# Fitting a nanobody to ribosomal protein eL30

The target was large ribosomal subunit protein eL30 from a Hadesarchaea archaeon: MDMEKELARAMQTGKVVLGTDRSLKAVKRGEAKLVILASNCPEDVADDFKHYSKISELKVIHLDKNSRELGIICGVPFTVNVLAVIDPGDSAILSAVGSG

The starting binder was a nanobody (VHH): QVQLQESGGGLVQAGGSLRLSCAASGSVSSISIMGWYRQAPGKLRELVAAINSDGGTYYADSVKGRFTISRDNAKNTVYLQMNSLKAEDTAVYYCNAYIIPRDGYEAYWGQGTQVTVSS

This is the structural model for those sequences.
Amino acid sequence: MDMEKELARAMQTGKVVLGTDRSLKAVKRGEAKLVILASNCPEDVADDFKHYSKISELKVIHLDKNSRELGIICGVPFTVNVLAVIDPGDSAILSAVGSG
Amino acid sequence: QVQLQESGGGLVQAGGSLRLSCAASGSVSSISIMGWYRQAPGKLRELVAAINSDGGTYYADSVKGRFTISRDNAKNTVYLQMNSLKAEDTAVYYCNAYIIPRDGYEAYWGQGTQVTVSS
């Protein structure tokens, strides 16, 4: 299962929010099912999301891709430090990251 | 709100050239980035090229050296010059614009224009 291809599919067929503030709002509202962090995501930002994964069912994945690479994977021409998947759509993104 | 109108698509033989245009209207002063995506049948839409308001550009590896994006800020129009066209460039090309407000972004899309490259 190719996580990057499934993320691109989720972007097009589901609901994915990009950006630290929008992702955190989705997590606080209980809407987020998965959070993906870029490799160069600031540690204090990453720690906030990891806290929510400890107290909820939220999965948080820290990629080995930097924010520019993550933007490319998402198919956008801007950098992405954090994203949250709210609705996987037609993708298997939640399965691709869930059980390893 | 932003409206985008593409033009310039069509049928061209391999090795040929086309120039796509995309005119933006509405809240155009807020646009941070304009660009082009393409989608072939059975494939996901892919980012082809983009240009920000400062003139910085992005190109997909598959089009580098063949495609050039440019922007006429007075006309709020972006152009995609496509040279040395190949069959794999056949797709519907969509103009897109991003407005990046303080806590997110908004994306706007044109209707699409067909580019068909024949051998």

Residues are numbered sequentially along each chain, not by an antibody scheme. All structures and outcomes here were computed, with each mutation judged by how a structure prediction rated the interface.

The site included a target loop running through Gly75, Val76, Pro77 and Phe78, the strand residue Leu18, and helical stretches around Arg9, Gln12 and Arg22. In the starting model, the binder's Ile33 (CDR1) and Tyr98 (CDR3) lay against target Pro77 and Phe78, while Ala50 (CDR2) met Pro77. Further along CDR3, Tyr105 rested on target Leu18 and Phe78, and Asp103 formed a salt bridge with target Lys25.

The nanobody's framework also took part. Its Tyr37 hydrogen-bonded to the backbone of target Gly75, and Leu47 covered Val76 and Pro77. Binder Leu44 leaned on target Arg9 and Gln12, and the backbone of Arg45 hydrogen-bonded to Gln12. All mutations below were in the binder.

1. Tyr98Asp and Gly104Lys, both in CDR3, sent computed binding sharply down. Tyr98 had lain against target Pro77 and Phe78, while Gly104 only grazed target Arg22. The mutant could not be placed with confidence, so its new contacts were unknown. Aspartate would put a charge where a ring had covered a nonpolar surface, and lysine would bring a positive charge near an arginine. Either could have been costly.

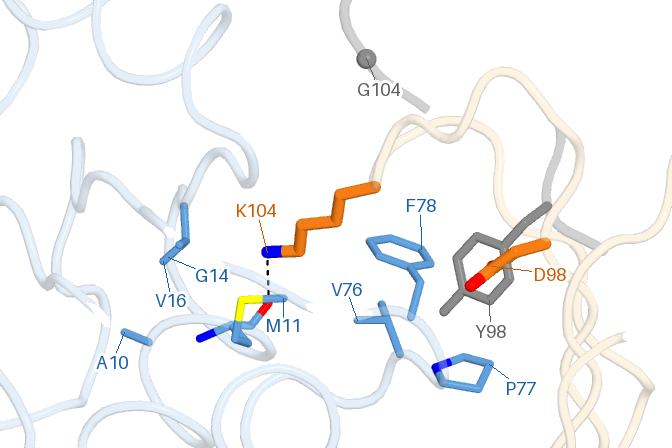
Tyr98Asp and Gly104Lys are shown with target residues including Val76, Pro77 and Phe78, with old side chains in gray, new ones in orange and the target's residues in blue. Here and below, any dashes link polar atoms that lie close in one sampled model; the text goes by what most predictions agree on, which may be fewer bonds.

2. Ala50Leu in CDR2, with Asp103Val in CDR3, was predicted to be strongly deleterious. Ala50 had sat against target Pro77, and Asp103 had paired with target Lys25. No reliable pose emerged. Leucine may have been too bulky for the space beside Pro77, and valine could not make a salt bridge, but the two effects could not be separated.

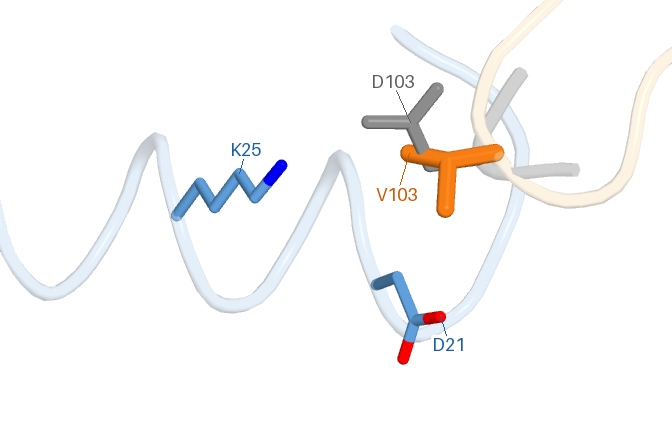
Asp103Val is shown near target Asp21 and Lys25, with the mutant laid onto the earlier design's pose.

3. Ile33Ser in CDR1 and Tyr98His in CDR3 were expected to hurt a great deal. Both original residues had touched target Pro77 and Phe78, and the model found no convincing arrangement without them. Each replacement was smaller and more polar, so together they probably left too little hydrophobic surface to cover the loop.

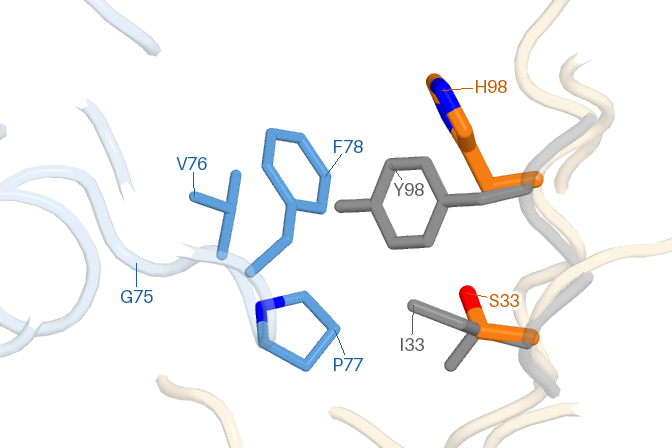
Tyr98His and Ile33Ser are shown beside target Gly75 to Phe78, with the mutant superimposed on the earlier design's pose.

4. The mutant carrying Tyr58Phe in CDR2 and Tyr105Leu in CDR3 underperformed in silico. Tyr58 had only brushed target Arg68 and Ile72, whereas Tyr105 had rested on target Leu18 and Phe78. The mutant's position was uncertain. Position 105 seemed the likelier culprit, given its closer contact, although the hydroxyl lost at position 58 could not be ruled out.

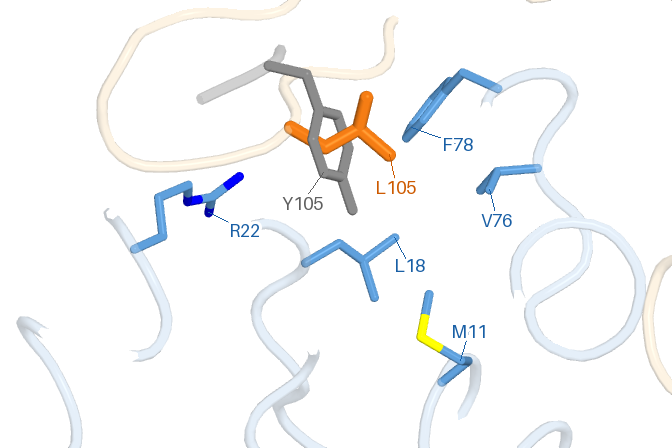
Tyr105Leu is shown near target Leu18, Arg22 and Phe78, with the mutant placed on the earlier design's pose.

5. Tyr105Pro on its own was predicted to be neutral. Proline kept the tyrosine's contacts with target Leu18 and Phe78, and the backbone at binder positions 103, 104 and 105 gained hydrogen bonds to target Arg22. A small, rigid ring could apparently stand in for the aromatic one, perhaps trading surface area for a loop shape that suited the arginine. The starting sequence remained the best design so far.

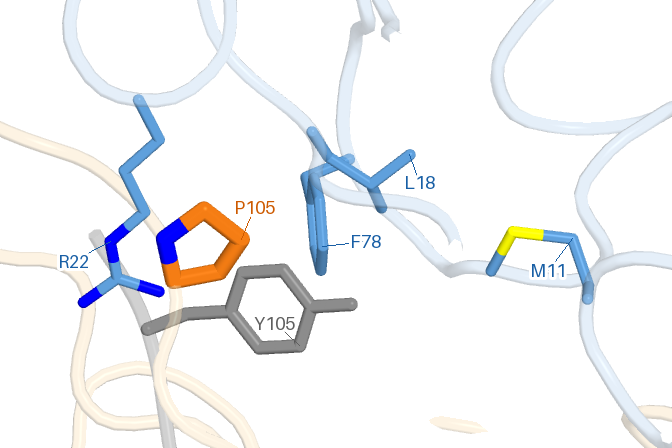
Tyr105Pro is shown with target Met11, Leu18, Arg22 and Phe78.

6. With Asp103Ser and Tyr105Leu, computed binding went down. The original residues had supplied the salt bridge to target Lys25 and the packing against target Leu18 and Phe78, and the mutant had no dependable pose. Both mutants containing Leu105 had now fared worse, hinting that hydrophobicity alone was not enough there. Serine's lack of charge offered another explanation.

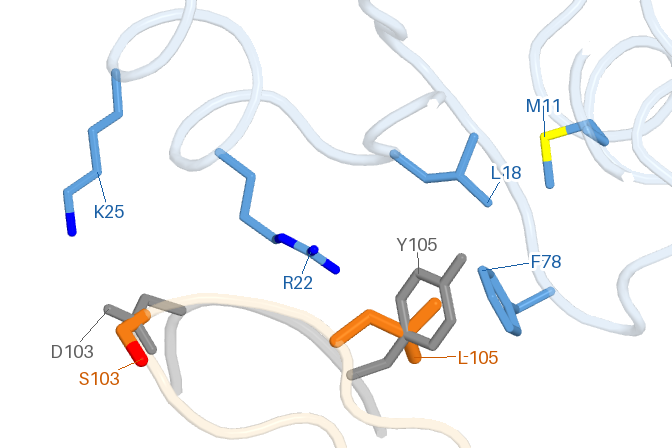
Tyr105Leu and Asp103Ser are shown with target Leu18, Arg22, Lys25 and Phe78.

7. Tyr98Trp combined with Tyr105Pro outperformed the starting design in silico. Tryptophan kept the contacts with target Pro77 and Phe78 and also reached Val76. Pro105 again sat on target Leu18 and Phe78, with its backbone hydrogen-bonded to Arg22. Since the proline alone had been neutral, the gain pointed to Trp98, at least alongside Pro105. Its larger ring system probably covered the nonpolar loop more fully. Both mutations were carried forward in the new best design so far.

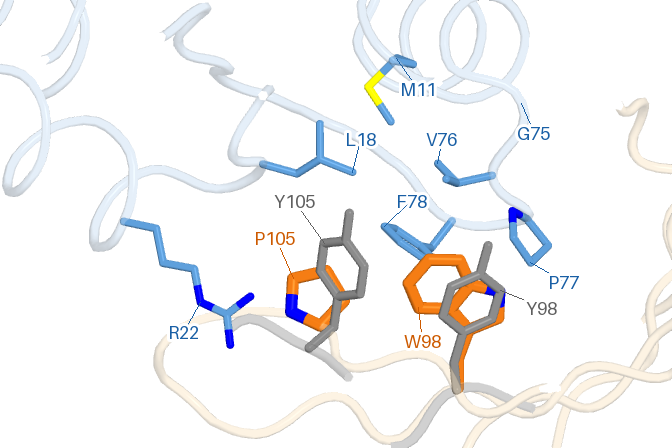
Tyr105Pro and Tyr98Trp are shown with target Leu18, Arg22 and the loop from Gly75 to Phe78.

8. Arg102Asn and Glu106Ser, both in CDR3, left computed binding about where it was. Position 102 barely reached target Asp21 with either side chain. Glu106 formed a salt bridge with target Arg22 in the best design so far, and serine replaced it with a hydrogen bond. Binder Leu44 also lost touch with target Arg9. A small polar group seemed an adequate partner for Arg22 in this setting, but neither mutation was kept.

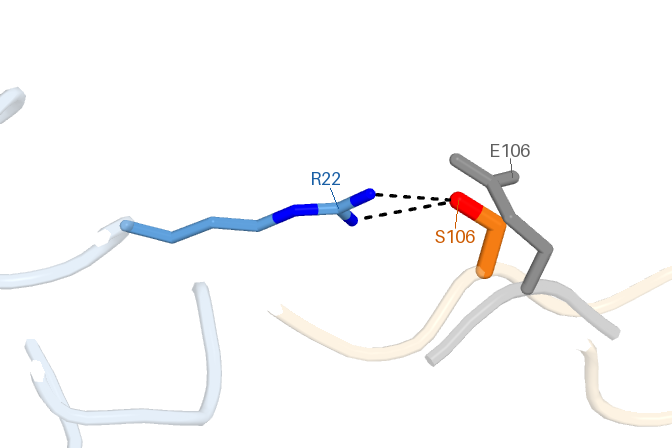
Glu106Ser is shown beside target Arg22.

9. Gly104Ala with Glu106Tyr was expected to hurt badly. The backbone of Gly104 had hydrogen-bonded to target Arg22, whereas alanine merely packed against it. Tyr106 gave up the salt bridge to Arg22 and found no lasting contact, and binder Leu44 came away from target Ala8 and Arg9. Losing the charge at 106 had been tolerated in the previous mutant, so the trouble more likely lay in losing the hydrogen bonding as well, or in crowding the loop. The mutant was set aside.

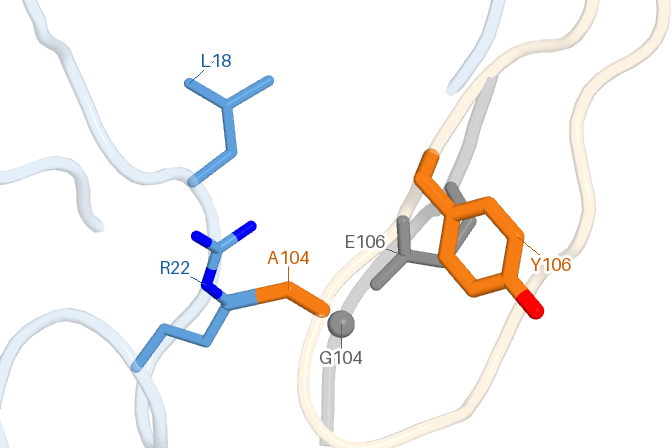
Gly104Ala and Glu106Tyr are shown with target Leu18 and Arg22.

10. Ala50Pro and Glu106Asp together were predicted to be beneficial. Proline sat against target Pro77 as alanine had, and aspartate kept the salt bridge to target Arg22. Elsewhere, binder Ile33 lost its contact with target Phe78, and binder Leu47 lost Val76. These contacts did not explain the gain. A stiffer backbone at 50 or a shorter, less mobile acid at 106 might have contributed, but neither was tested alone. This pair joined the best design so far.

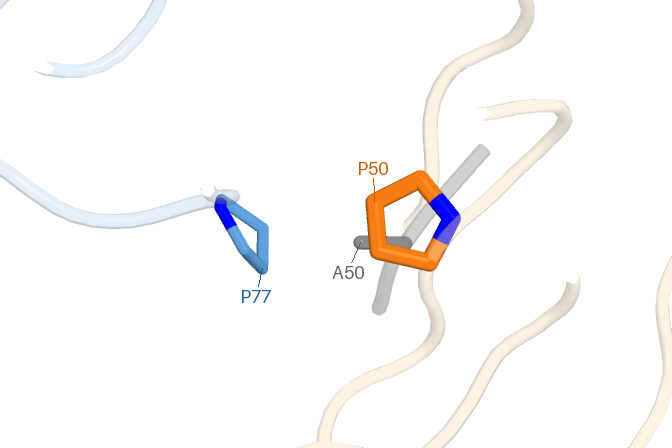
Ala50Pro is shown next to target Pro77.

11. Computed binding fell steeply with Asp103Tyr and Pro105Arg. Asp103, by now paired with target Arg22, became a tyrosine that only skimmed it. Arg105 still touched target Phe78 and hydrogen-bonded to the backbone of Thr79, but lacked the proline's contacts with Leu18 and Arg22. Binder Gly104 also lost its hydrogen bond to Arg22, and binder Ile100 left Phe78. Removing an acid while adding a positive charge probably made the loop a poor host for the target's arginine, and neither change was retained.

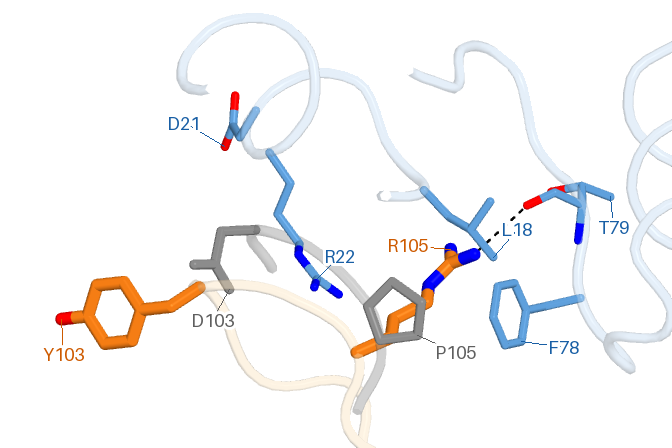
Pro105Arg and Asp103Tyr are shown with target Leu18, Asp21, Arg22, Phe78 and Thr79.

12. Asp103Glu plus Pro105Asp underperformed by a wide margin in silico. Glutamate had the same charge as Asp103, yet lost the salt bridge to target Arg22 and made no stable contact. Asp105 formed its own salt bridge with Arg22, but gave up the proline's backbone hydrogen bond and its packing on target Leu18 and Phe78. This suggested that negative charge near Arg22 could not make up for the lost fit. The best design so far stood.

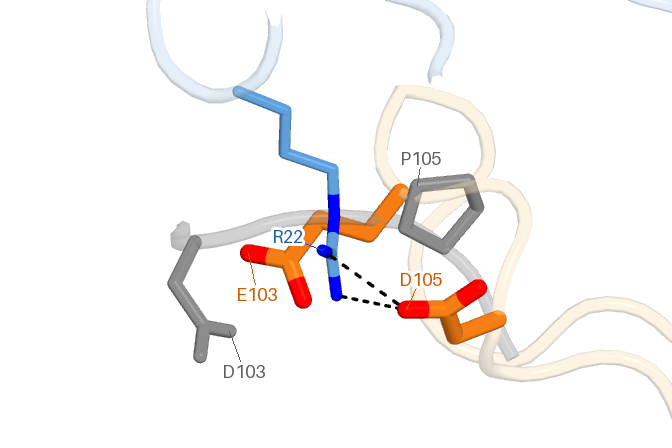
Pro105Asp and Asp103Glu are shown near target Arg22, with the old binder laid onto the new pose.

13. Ser32Asp in CDR1 was predicted to make little difference. Neither serine nor aspartate made a consistent contact with the target, so the added charge presumably had nothing there to attract or repel. Serine stayed.

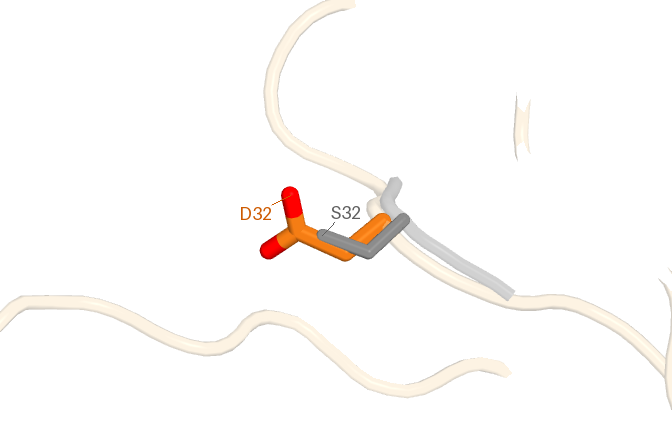
Ser32Asp is shown alone, with no target residue close enough to draw.

14. Pro101Gln in CDR3 was expected to help. Proline had just brushed target Arg22, and glutamine made no persistent contact at all, so direct contacts did not account for the improvement. Removing proline's backbone constraint may have let the neighboring residues settle more comfortably. The mutant became the best design so far.

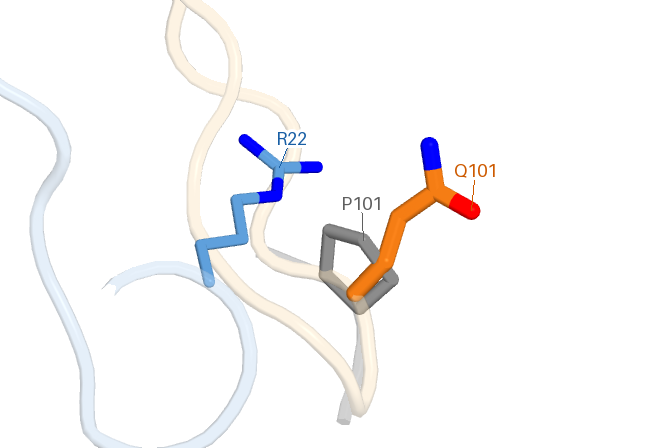
Pro101Gln is shown with target Arg22.

15. Gln101Met and Pro105Tyr, the latter restoring the starting residue, lowered computed binding. Position 101 stayed clear of the target. Tyr105 reproduced the proline's packing on target Leu18 and Phe78 and its backbone hydrogen bond to Arg22. However, binder Asp103 and Asp106 lost their salt bridges to Arg22, and Gly104 lost its hydrogen bond. Tyrosine and proline had rated alike in the starting sequence, but here proline may have been holding its neighbors in place. Methionine could also have altered the loop, and both mutations were dropped.

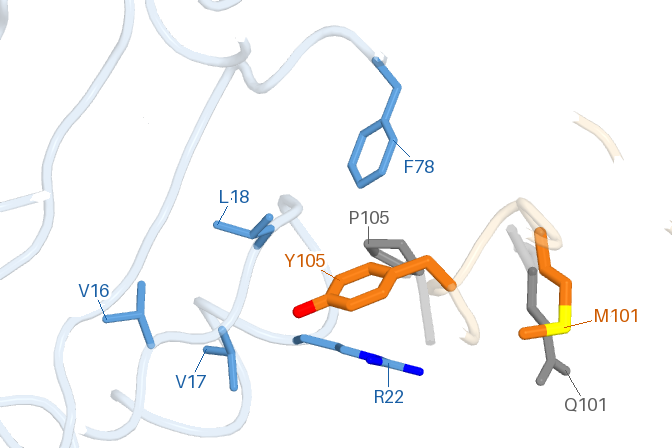
Pro105Tyr and Gln101Met are shown with target Val16, Val17, Leu18, Arg22 and Phe78.

16. Tyr58Gln in CDR2 was predicted to be neutral. In the best design so far, the tyrosine lightly touched target Val76 and Pro77, while glutamine had no regular contact. The ring apparently contributed little at this edge of the interface, and the mutation was not adopted.

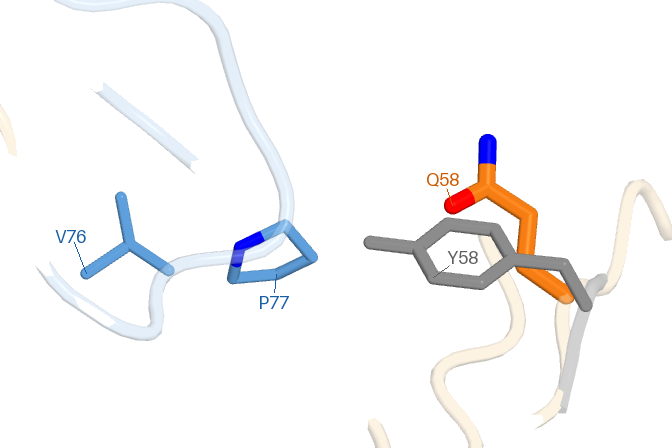
Tyr58Gln is shown near target Val76 and Pro77.

The best design overall was mutant 14, which carried Ala50Pro, Tyr98Trp, Pro101Gln, Tyr105Pro and Glu106Asp. It far outperformed the starting nanobody in silico, and its interface was predicted with confidence.

Its sequence was: QVQLQESGGGLVQAGGSLRLSCAASGSVSSISIMGWYRQAPGKLRELVAPINSDGGTYYADSVKGRFTISRDNAKNTVYLQMNSLKAEDTAVYYCNAWIIQRDGPDAYWGQGTQVTVSS

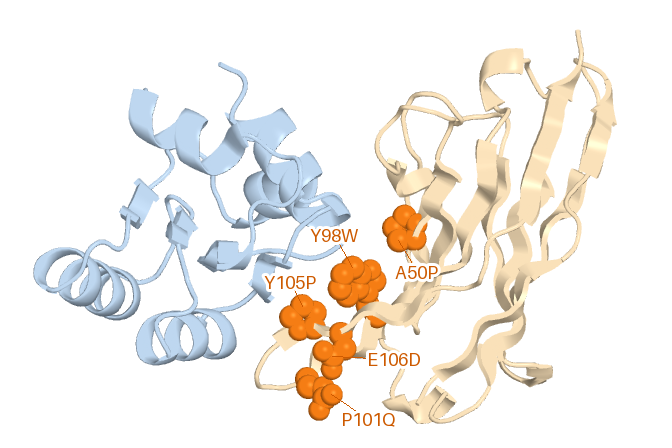
The whole final complex is shown with the target in pale blue, the binder in pale orange and the side chains that differ from the start as orange spheres.

For this target, the predictions favored nonpolar cover over the loop from Val76 to Phe78. A large aromatic residue at binder position 98 did this best, with tryptophan spanning the stretch. Binder Ile33, Leu47 and a compact Pro50 surrounded target Pro77, and Ile100 met Phe78. The framework added contacts that were never tested by mutation: Tyr37 with the backbone of target Gly75, Leu44 with Ala8, Arg9 and Gln12, and the Arg45 backbone with Gln12.

The predictions also favored a CDR3 shaped around target Arg22. Binder Asp103, Gly104 and Pro105 offered it backbone hydrogen bonds, the aspartates at 103 and 106 offered negative charge, and Pro105 also packed on target Leu18 and Phe78. Glutamine was preferred to proline at 101 despite making no steady contact, while positions 32, 58 and 102 tolerated polar replacements.

The changes to avoid all came in pairs, so individual blame remained uncertain. Computed binding dropped in mutants with smaller polar residues at 33 or 98, leucine at 50 or 105, a charge at 105, tyrosine at 106, or any tested replacement of Asp103 or Gly104. The models preferred a binder that kept the target's hydrophobic loop covered and placed short acids and backbone hydrogen bonds around Arg22.